User: What chemical problem does this site on Acinetobacter aminodeoxychorismate lyase pose?

Advisor: Its helices and loops mix exposed leucines with acidic and basic side chains, so a binder must cover greasy surface without burying charges unpaired. All structures and outcomes here are computed, not measured.

User: The target is: MQCFKNAQPVLDISLLDRAFHYGDGCFTTGRIRNNVIELEDLHLARLKLACEKLHLNVNLELINQSIEKLKLEHKILNGTFKIVISRGEGQRGYSLPEHDADFWFYFYSKETQDFQYELIQAGVLTQSIGLLAPNLVGVKSLNRLEQVLLKKEADEKKWAEALVTDIQGSVVEGVSSNCFVRINNTWITPELRYNGVHGIMRTEILLRMKQQGISCEQRRINQNEIPNIRSLFFCNALSPMKIVTELNSEQLNTQACIDLFHHLQLNQIR

The starting minibinder is: GEEEYRKNRKMLEEVLEENIGNPEILEQIRETVEEILEAAKKSKDKNAGTPQFAELFRLAEDDAGFKAEDIFMAFVLVYRSR

Computed backbone of the complex, before any changes:
């Protein structure tokens, strides 16, 4: 793992950094392959939106500067990246400091290949998530405590992913992924009106479905519809499709997911 | 190419008209889209069009609410095919 702050290599973070104290920032995680950030346009758009909503001023050209420094140590960049935009150092209290945000780039070197789908068993977690404040909907903030606790439950149940509901009884997403379901031969993904993460891969899948003329509804899914689910998959920027074979020990149709994976060519992400 | 771009521009316009009720906001969004596309022609800088991206989302959310994501997706198709 290599870490850059404002395109300079670092091994530590300031004791006064507001990311540490408040989670005052946003982030994105993805794959870099053959020196190219996959789905960079979607990552940039999501970071720009988050920075506007959080009032963070950042120089996104630091992506290029960080990559150029990594190229001095690697013939070719393959692996995962994480970008963190932190408010940076601040005084006691919530008032915003008067300086630009810090741009953090993490690189995890790893061999890469075309994506493949995975087959998993899953279930529905008993813990629920809350609703976000309206001005935070759509922001992937550093405040991830709910997901940490959900991951603890999923690990105890030995599920790599699991369906998560909210306090209103809506199906929202997975622990670290979005979800798509098939009910009555209709593809549906939760609308994410009040919570959830507007994931990079979810967006790419929706775009490809629209381009191919494949219908997908974005609507509220009530938890009482869970018994009607016939197919289910999870997706995130590092895995385009984790197909569920069993949901709470009930068998699901995996072929519809596999057919979608190939029709959308999800092995080819650029 | 040119044919795909024109198709995507038409689709974006349809999505805007379906989801934006206020004519002044609709026209501001149209102007902002053109500003982003012009900024992208002039520069490959990662910061290019950032204020206009932020304004696009603000305008869309103010009138369309959570439907602003549909506007965003239609815009991405235009942007990718430019």
């Amino acid at each position: 793992m290599q870490c850059f702050k404002n395109a300079q290599p670092v091994l530590d973070i300031s004791l006064l950094d507001r990311a540490f104290h408040y989670g005052d920032g946003c982030f994105t995680t993805g794959r870099i392959r053959n020196n190219v950030i996959e789905l960079e346009d979607l990552h940039l758009a999501r970071l720009k939106l988050a920075c506007e909503k959080l009032h963070l001023n950042v120089n996104l050209e630091l992506i290029n500067q960080s990559i150029e420094k990594l190229k001095l140590e690697h013939k070719i960049l393959n692996g995962t990246f994480k970008i963190v935009i932190s408010r940076g150092e601040g005084q006691r209290g919530y008032s915003l400091p008067e300086h630009d945000a810090d741009f953090w780039f993490y690189f995890y070197s790893k061999e890469t290949q075309d994506f493949q789908y995975e087959l998993i068993q899953a279930g529905v977690l008993t813990q629920s998530i809350g609703l976000l404040a309206p001005n935070l909907v759509g922001v992937k903030s550093l405040n991830r405590l709910e997901q940490v606790l959900l991951k603890k439950e999923a690990d105890e149940k030995k599920w790599a992913e699991a369906l998560v509901t909210d306090i209103q009884g809506s199906v929202v997403e997975g622990v670290s992924s979005n979800c798509f379901v098939r009910i009555n031969n209709t593809w549906i993904t939760p609308e994410l009106r009040y919570n959830g993460v507007h994931g990079i891969m979810r967006t790419e899948i929706l775009l490809r479905m629209k381009q191919q003329g494949i219908s997908c509804e974005q609507r509220r899914i009530n938890q009482n519809e869970i018994p009607n689910i016939r197919s289910l998959f999870f997706c995130n920027a590092l895995s385009p499709m984790k197909i569920v074979t069993e949901l709470n020990s009930e068998q699901l149709n995996t072929q519809a997911c596999i057919d979608l994976f190939h029709h959308l060519q999800l092995n080819q992400i650029r | 190419g040119e044919e795909e771009y024109r198709k995507n521009r038409k689709m974006l316009e349809e999505v805007l008209e379906e989801n934006i009720g206020n004519p002044e906001i609709l026209e501001q969004i149209r102007e902002t889209v053109e500003e982003i596309l012009e900024a992208a022609k002039k520069s490959k800088d990662k910061n290019a069009g950032t204020p206009q991206f932020a304004e696009l989302f603000r305008l869309a959310e103010d009138d369309a609410g959570f439907k602003a994501e549909d506007i965003f997706m239609a815009f991405v198709l235009v942007y990718r095919s430019r």

In which direction do A54→S in helix 3, with A68→D and V76→T in helix 4, push binding?

Advisor: Upward, by prediction, making this variant the incumbent. S54 hydrogen-bonds to target E52, where alanine only packed. D68 reaches target V137 and pairs with K53, replacing binder E61 as its partner. T76 keeps target L42 but releases L207. The pose shifts, bringing binder M11 and E18 onto the target, and no single edit can claim the gain.

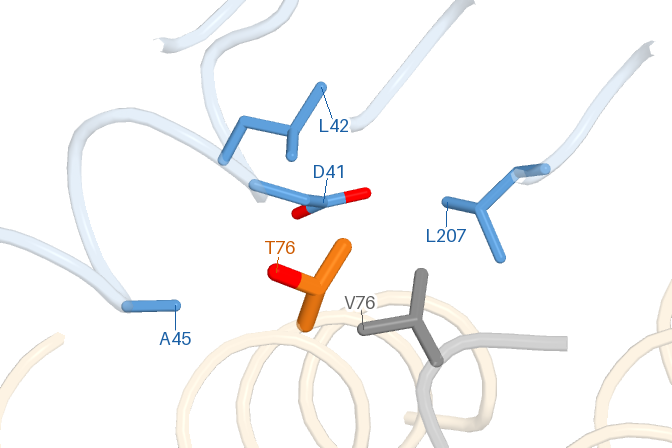
V76→T near target L42 and L207, with the old side chain gray, the new orange and the target blue. Dashes in these pictures mark polar contacts in a single prediction; some don't hold up in repeat predictions, and the text doesn't count them.

User: Do M11→W in helix 1, loop edit D45→R and R80→K in helix 4 undermine the incumbent?

Advisor: Yes, predicted binding falls sharply. W11 loses target Q211, R45 only grazes target E61 despite the complementary charge, and K80 lacks arginine's salt bridge to target E204. The pose also moves.

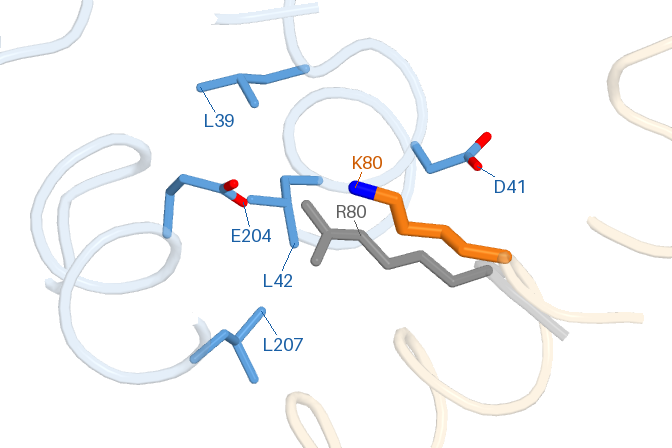
R80→K near target D41 and E204.

User: Is binding lost with F53→V and F57→Y in helix 3, plus F75→S in helix 4?

Advisor: Yes, a steep decline is predicted. V53 trades target K48 for L49, Y57 loses E52, and S75 gives up phenylalanine's packing on A45, K48 and L49. Removing aromatic rings probably leaves this patch poorly covered.

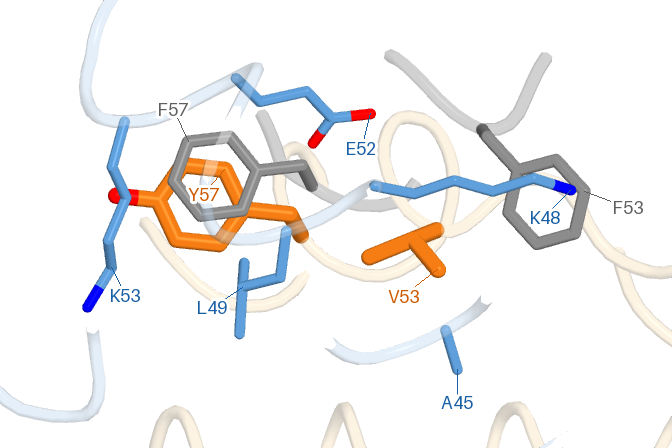
F57→Y and F53→V near target K48, L49, E52 and K53.

User: Which way does D45→S alone push binding?

Advisor: Nowhere much in the model, so the incumbent stays. Serine replaces a close like-charge encounter with target E61 by a hydrogen bond, without evident benefit.

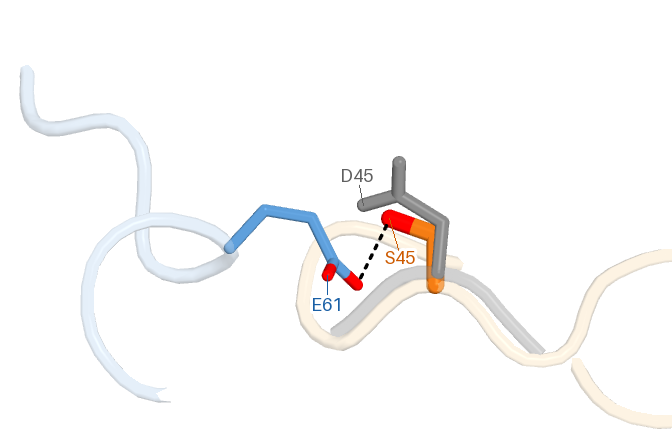
D45→S beside target E61.

User: Does loop edit K46→E, with F57→G and D68→L, undermine the incumbent?

Advisor: Yes, predicted binding suffers badly. All three positions disengage and the pose shifts. K46 had paired with target E40 and packed on L60, I63 and N64; glutamate plausibly repels E40. Glycine cannot cover target L49, nor can leucine pair with K53.

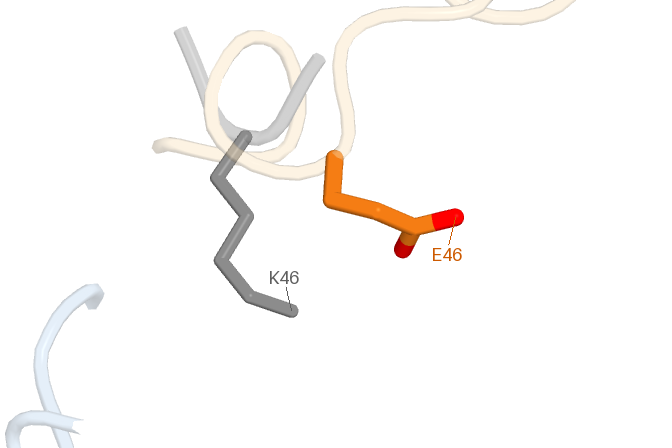
K46→E, with the old binder overlaid on the new pose.

User: Is binding lost with T50→S in helix 3?

Advisor: Yes, heavily, by prediction. Threonine packs against and hydrogen-bonds to target K48, whereas serine merely brushes L44 and K48. The binder shifts and several helix 1 contacts vanish, so the loss may reflect the pose more than the missing methyl.

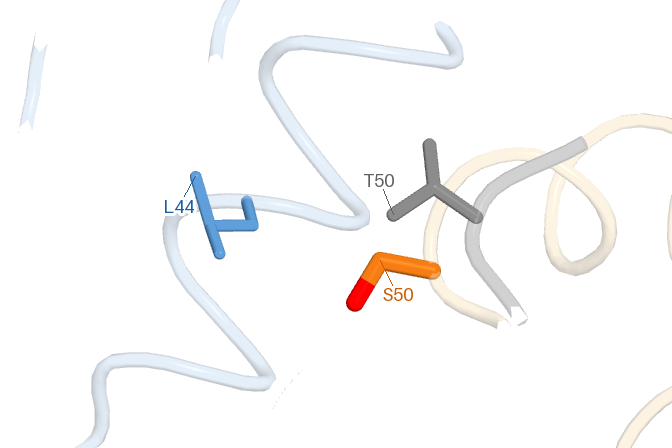
T50→S near target L44, with the old binder overlaid on the new pose.

User: Where do T50→L, D68→A and T76→V push binding?

Advisor: Downward, in the prediction. L50 leaves target K48 for D41, and A68 forfeits K53 and V137. V76 regains target L207, but binder M11 loses it as the pose moves.

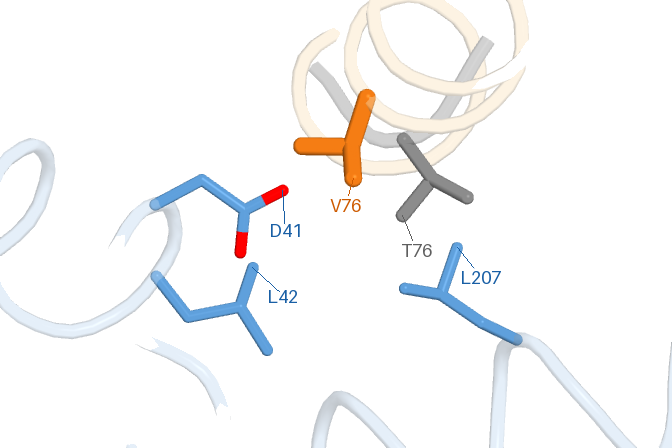
T76→V near target L42 and L207, with the old binder overlaid on the new pose.

User: Do D68→A, F75→L and Y79→W, all in helix 4, undermine the incumbent?

Advisor: Yes, severely, as modelled. A68 and L75 make no lasting contact in the shifted pose. Tyrosine had rested on target D41, L44 and A45, while tryptophan just skims D41. Hydrophobicity alone seems insufficient without the matching shape.

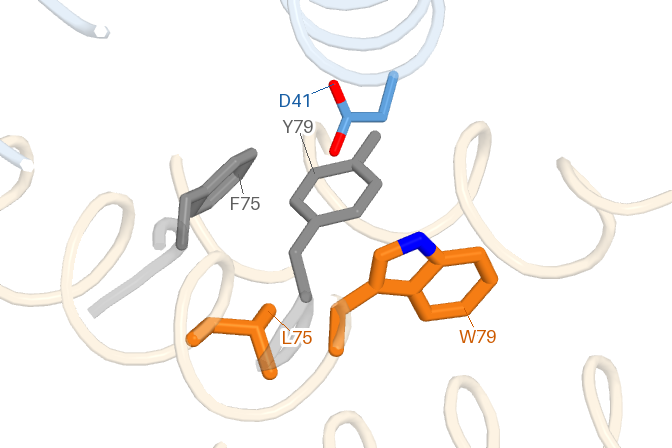
Y79→W and F75→L near target D41, with the old binder overlaid on the new pose.

User: Is binding lost with D68→S, T76→V and Y79→F?

Advisor: Yes, the computed loss is large. S68 drops the target K53 salt bridge and F79 disengages. V76 again reaches target L207, while the shifted binder loses its M11 packing.

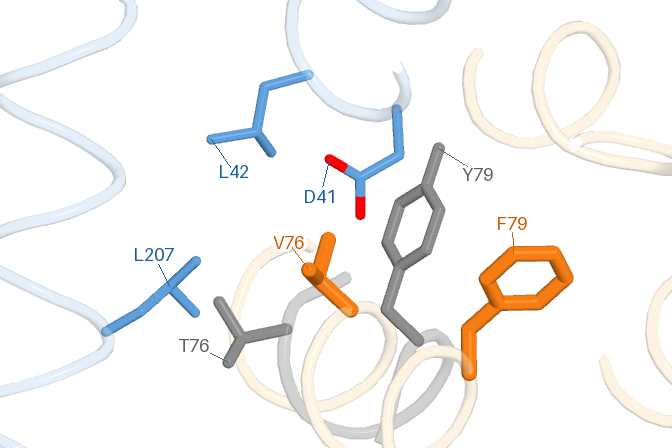
T76→V and Y79→F near target D41, L42 and L207, with the old binder overlaid on the new pose.

User: In which direction does Y79→F alone push binding?

Advisor: Far downward, by prediction. Removing just the hydroxyl costs the packing on target D41, L44 and A45. That polar tip may help seat the ring, although no hydrogen bond appears to explain it.

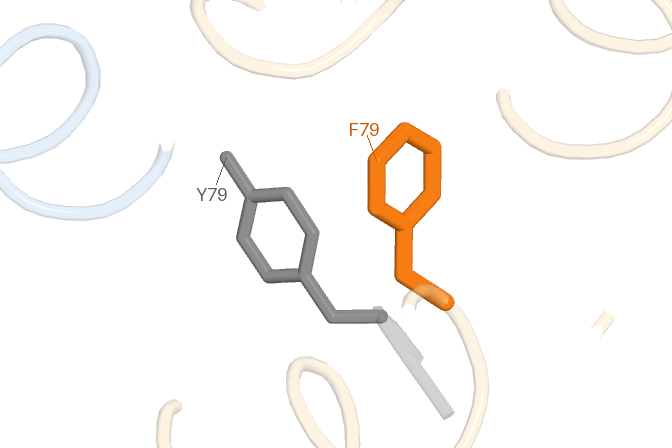
Y79→F, with the old binder overlaid on the new pose.

User: Does K46→H undermine the incumbent?

Advisor: No, it is predicted to keep pace, though it is not carried forward. Histidine hydrogen-bonds to target E40 in place of the salt bridge, still packs on L60 and I63, and preserves the backbone bond to E61. A full positive charge looks dispensable.

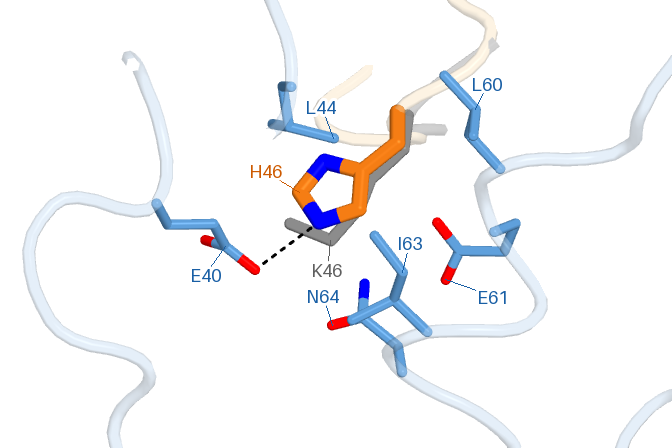
K46→H among target E40, L44, L60, E61 and I63.

User: Is binding lost with E18→D in helix 1, K46→I and Y79→A?

Advisor: Yes, the prediction is far worse, with no reliable placement of the binder, so new contacts cannot be read. The original residues engaged target K210, E40 and L44, respectively; disturbing them together may leave too little anchorage.

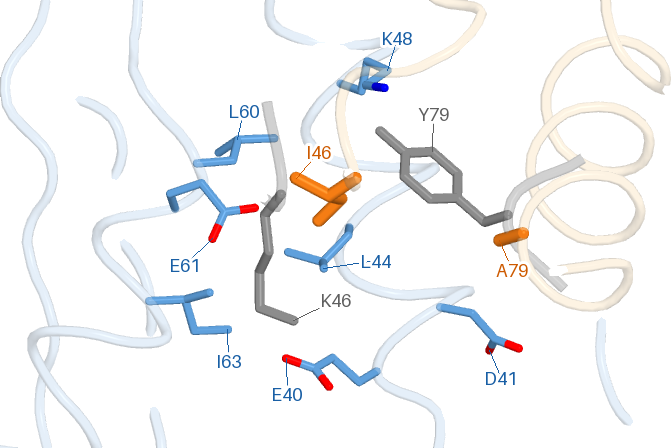
K46→I and Y79→A, with target E40, D41, L44 and L60.

User: Which way does loop edit F66→M push binding?

Advisor: Upward in the model, making this the new incumbent. Neither side chain holds a steady target contact, and binder T50 loses its hydrogen bond to target K48, so the contacts do not explain the gain.

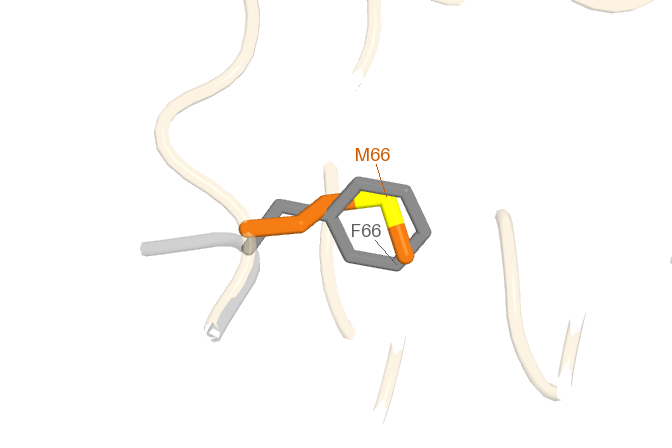
F66→M on the binder.

User: Does loop edit G21→D undermine that incumbent?

Advisor: No, predicted binding holds level, and the edit is not kept. Neither residue engages the target, though binder T50 recovers its bond to target K48.

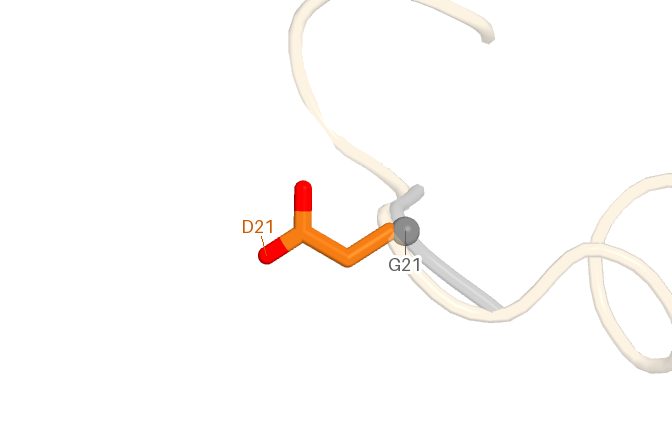
G21→D on the binder.

User: Is binding lost with T50→S now that M66 is present?

Advisor: No, it is predicted to be preserved, and the incumbent stays. Serine hydrogen-bonds to target K48, which threonine now only grazes. Given the earlier loss, this edit's effect apparently depends on background and pose.

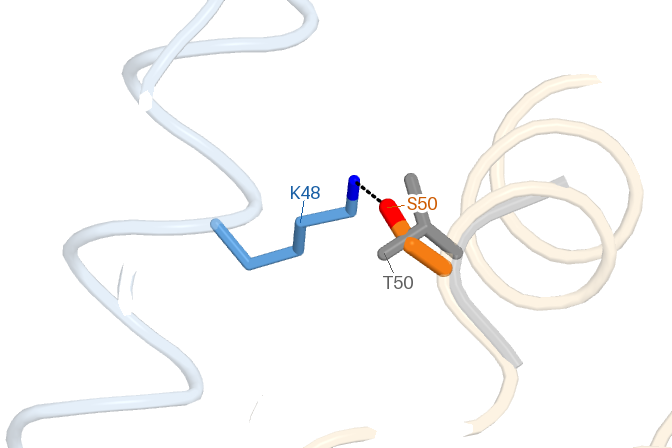
T50→S beside target K48.

User: Where does E14→D in helix 1 push binding?

Advisor: Nowhere appreciable, by prediction, and it is not kept. The shorter acid loses the salt bridge to target K210, perhaps tolerably because binder E18 also pairs with that lysine.

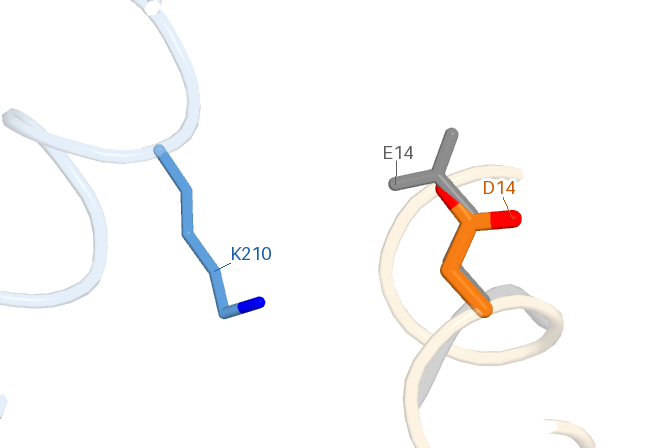
E14→D near target K210.

User: Which design is best overall?

Advisor: The one carrying A54→S, F66→M, A68→D and V76→T, with a confidently modelled interface and far better predicted binding than the start: GEEEYRKNRKMLEEVLEENIGNPEILEQIRETVEEILEAAKKSKDKNAGTPQFSELFRLAEDDAGMKDEDIFMAFTLVYRSR

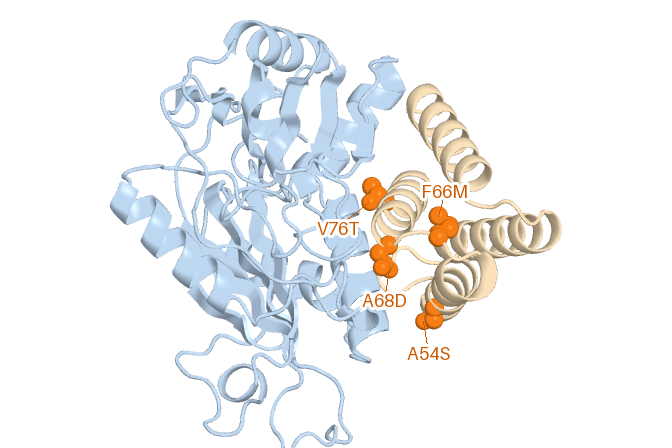
The final complex, target pale blue and binder pale orange, with side chains that differ from the start as orange spheres.

User: What does this target want from a binder?

Advisor: The predictions favor an aromatic centre, with binder F53, F57, F72 and F75 covering the target helix from L42 to K53, and tyrosine specifically at 79. Binder M11, M73 and L77 supply nonpolar cover for target L207. The F72, M73 and L77 roles rest on contacts alone.

Around that centre, the favored design pairs binder D68 with target K53, E69 with R202, R80 with D41 and E204, and E18 with K210, while S54 hydrogen-bonds to E52. Binder position 46 suits a lysine or histidine that can both pack and bond to target E40. Positions 14, 21 and 45 tolerate the small polar replacements tried.

The predictions argue most directly against removing the Y79 hydroxyl. From combined edits, they also discourage shrinking the central aromatics, neutralizing D68 or placing an acid opposite target E40.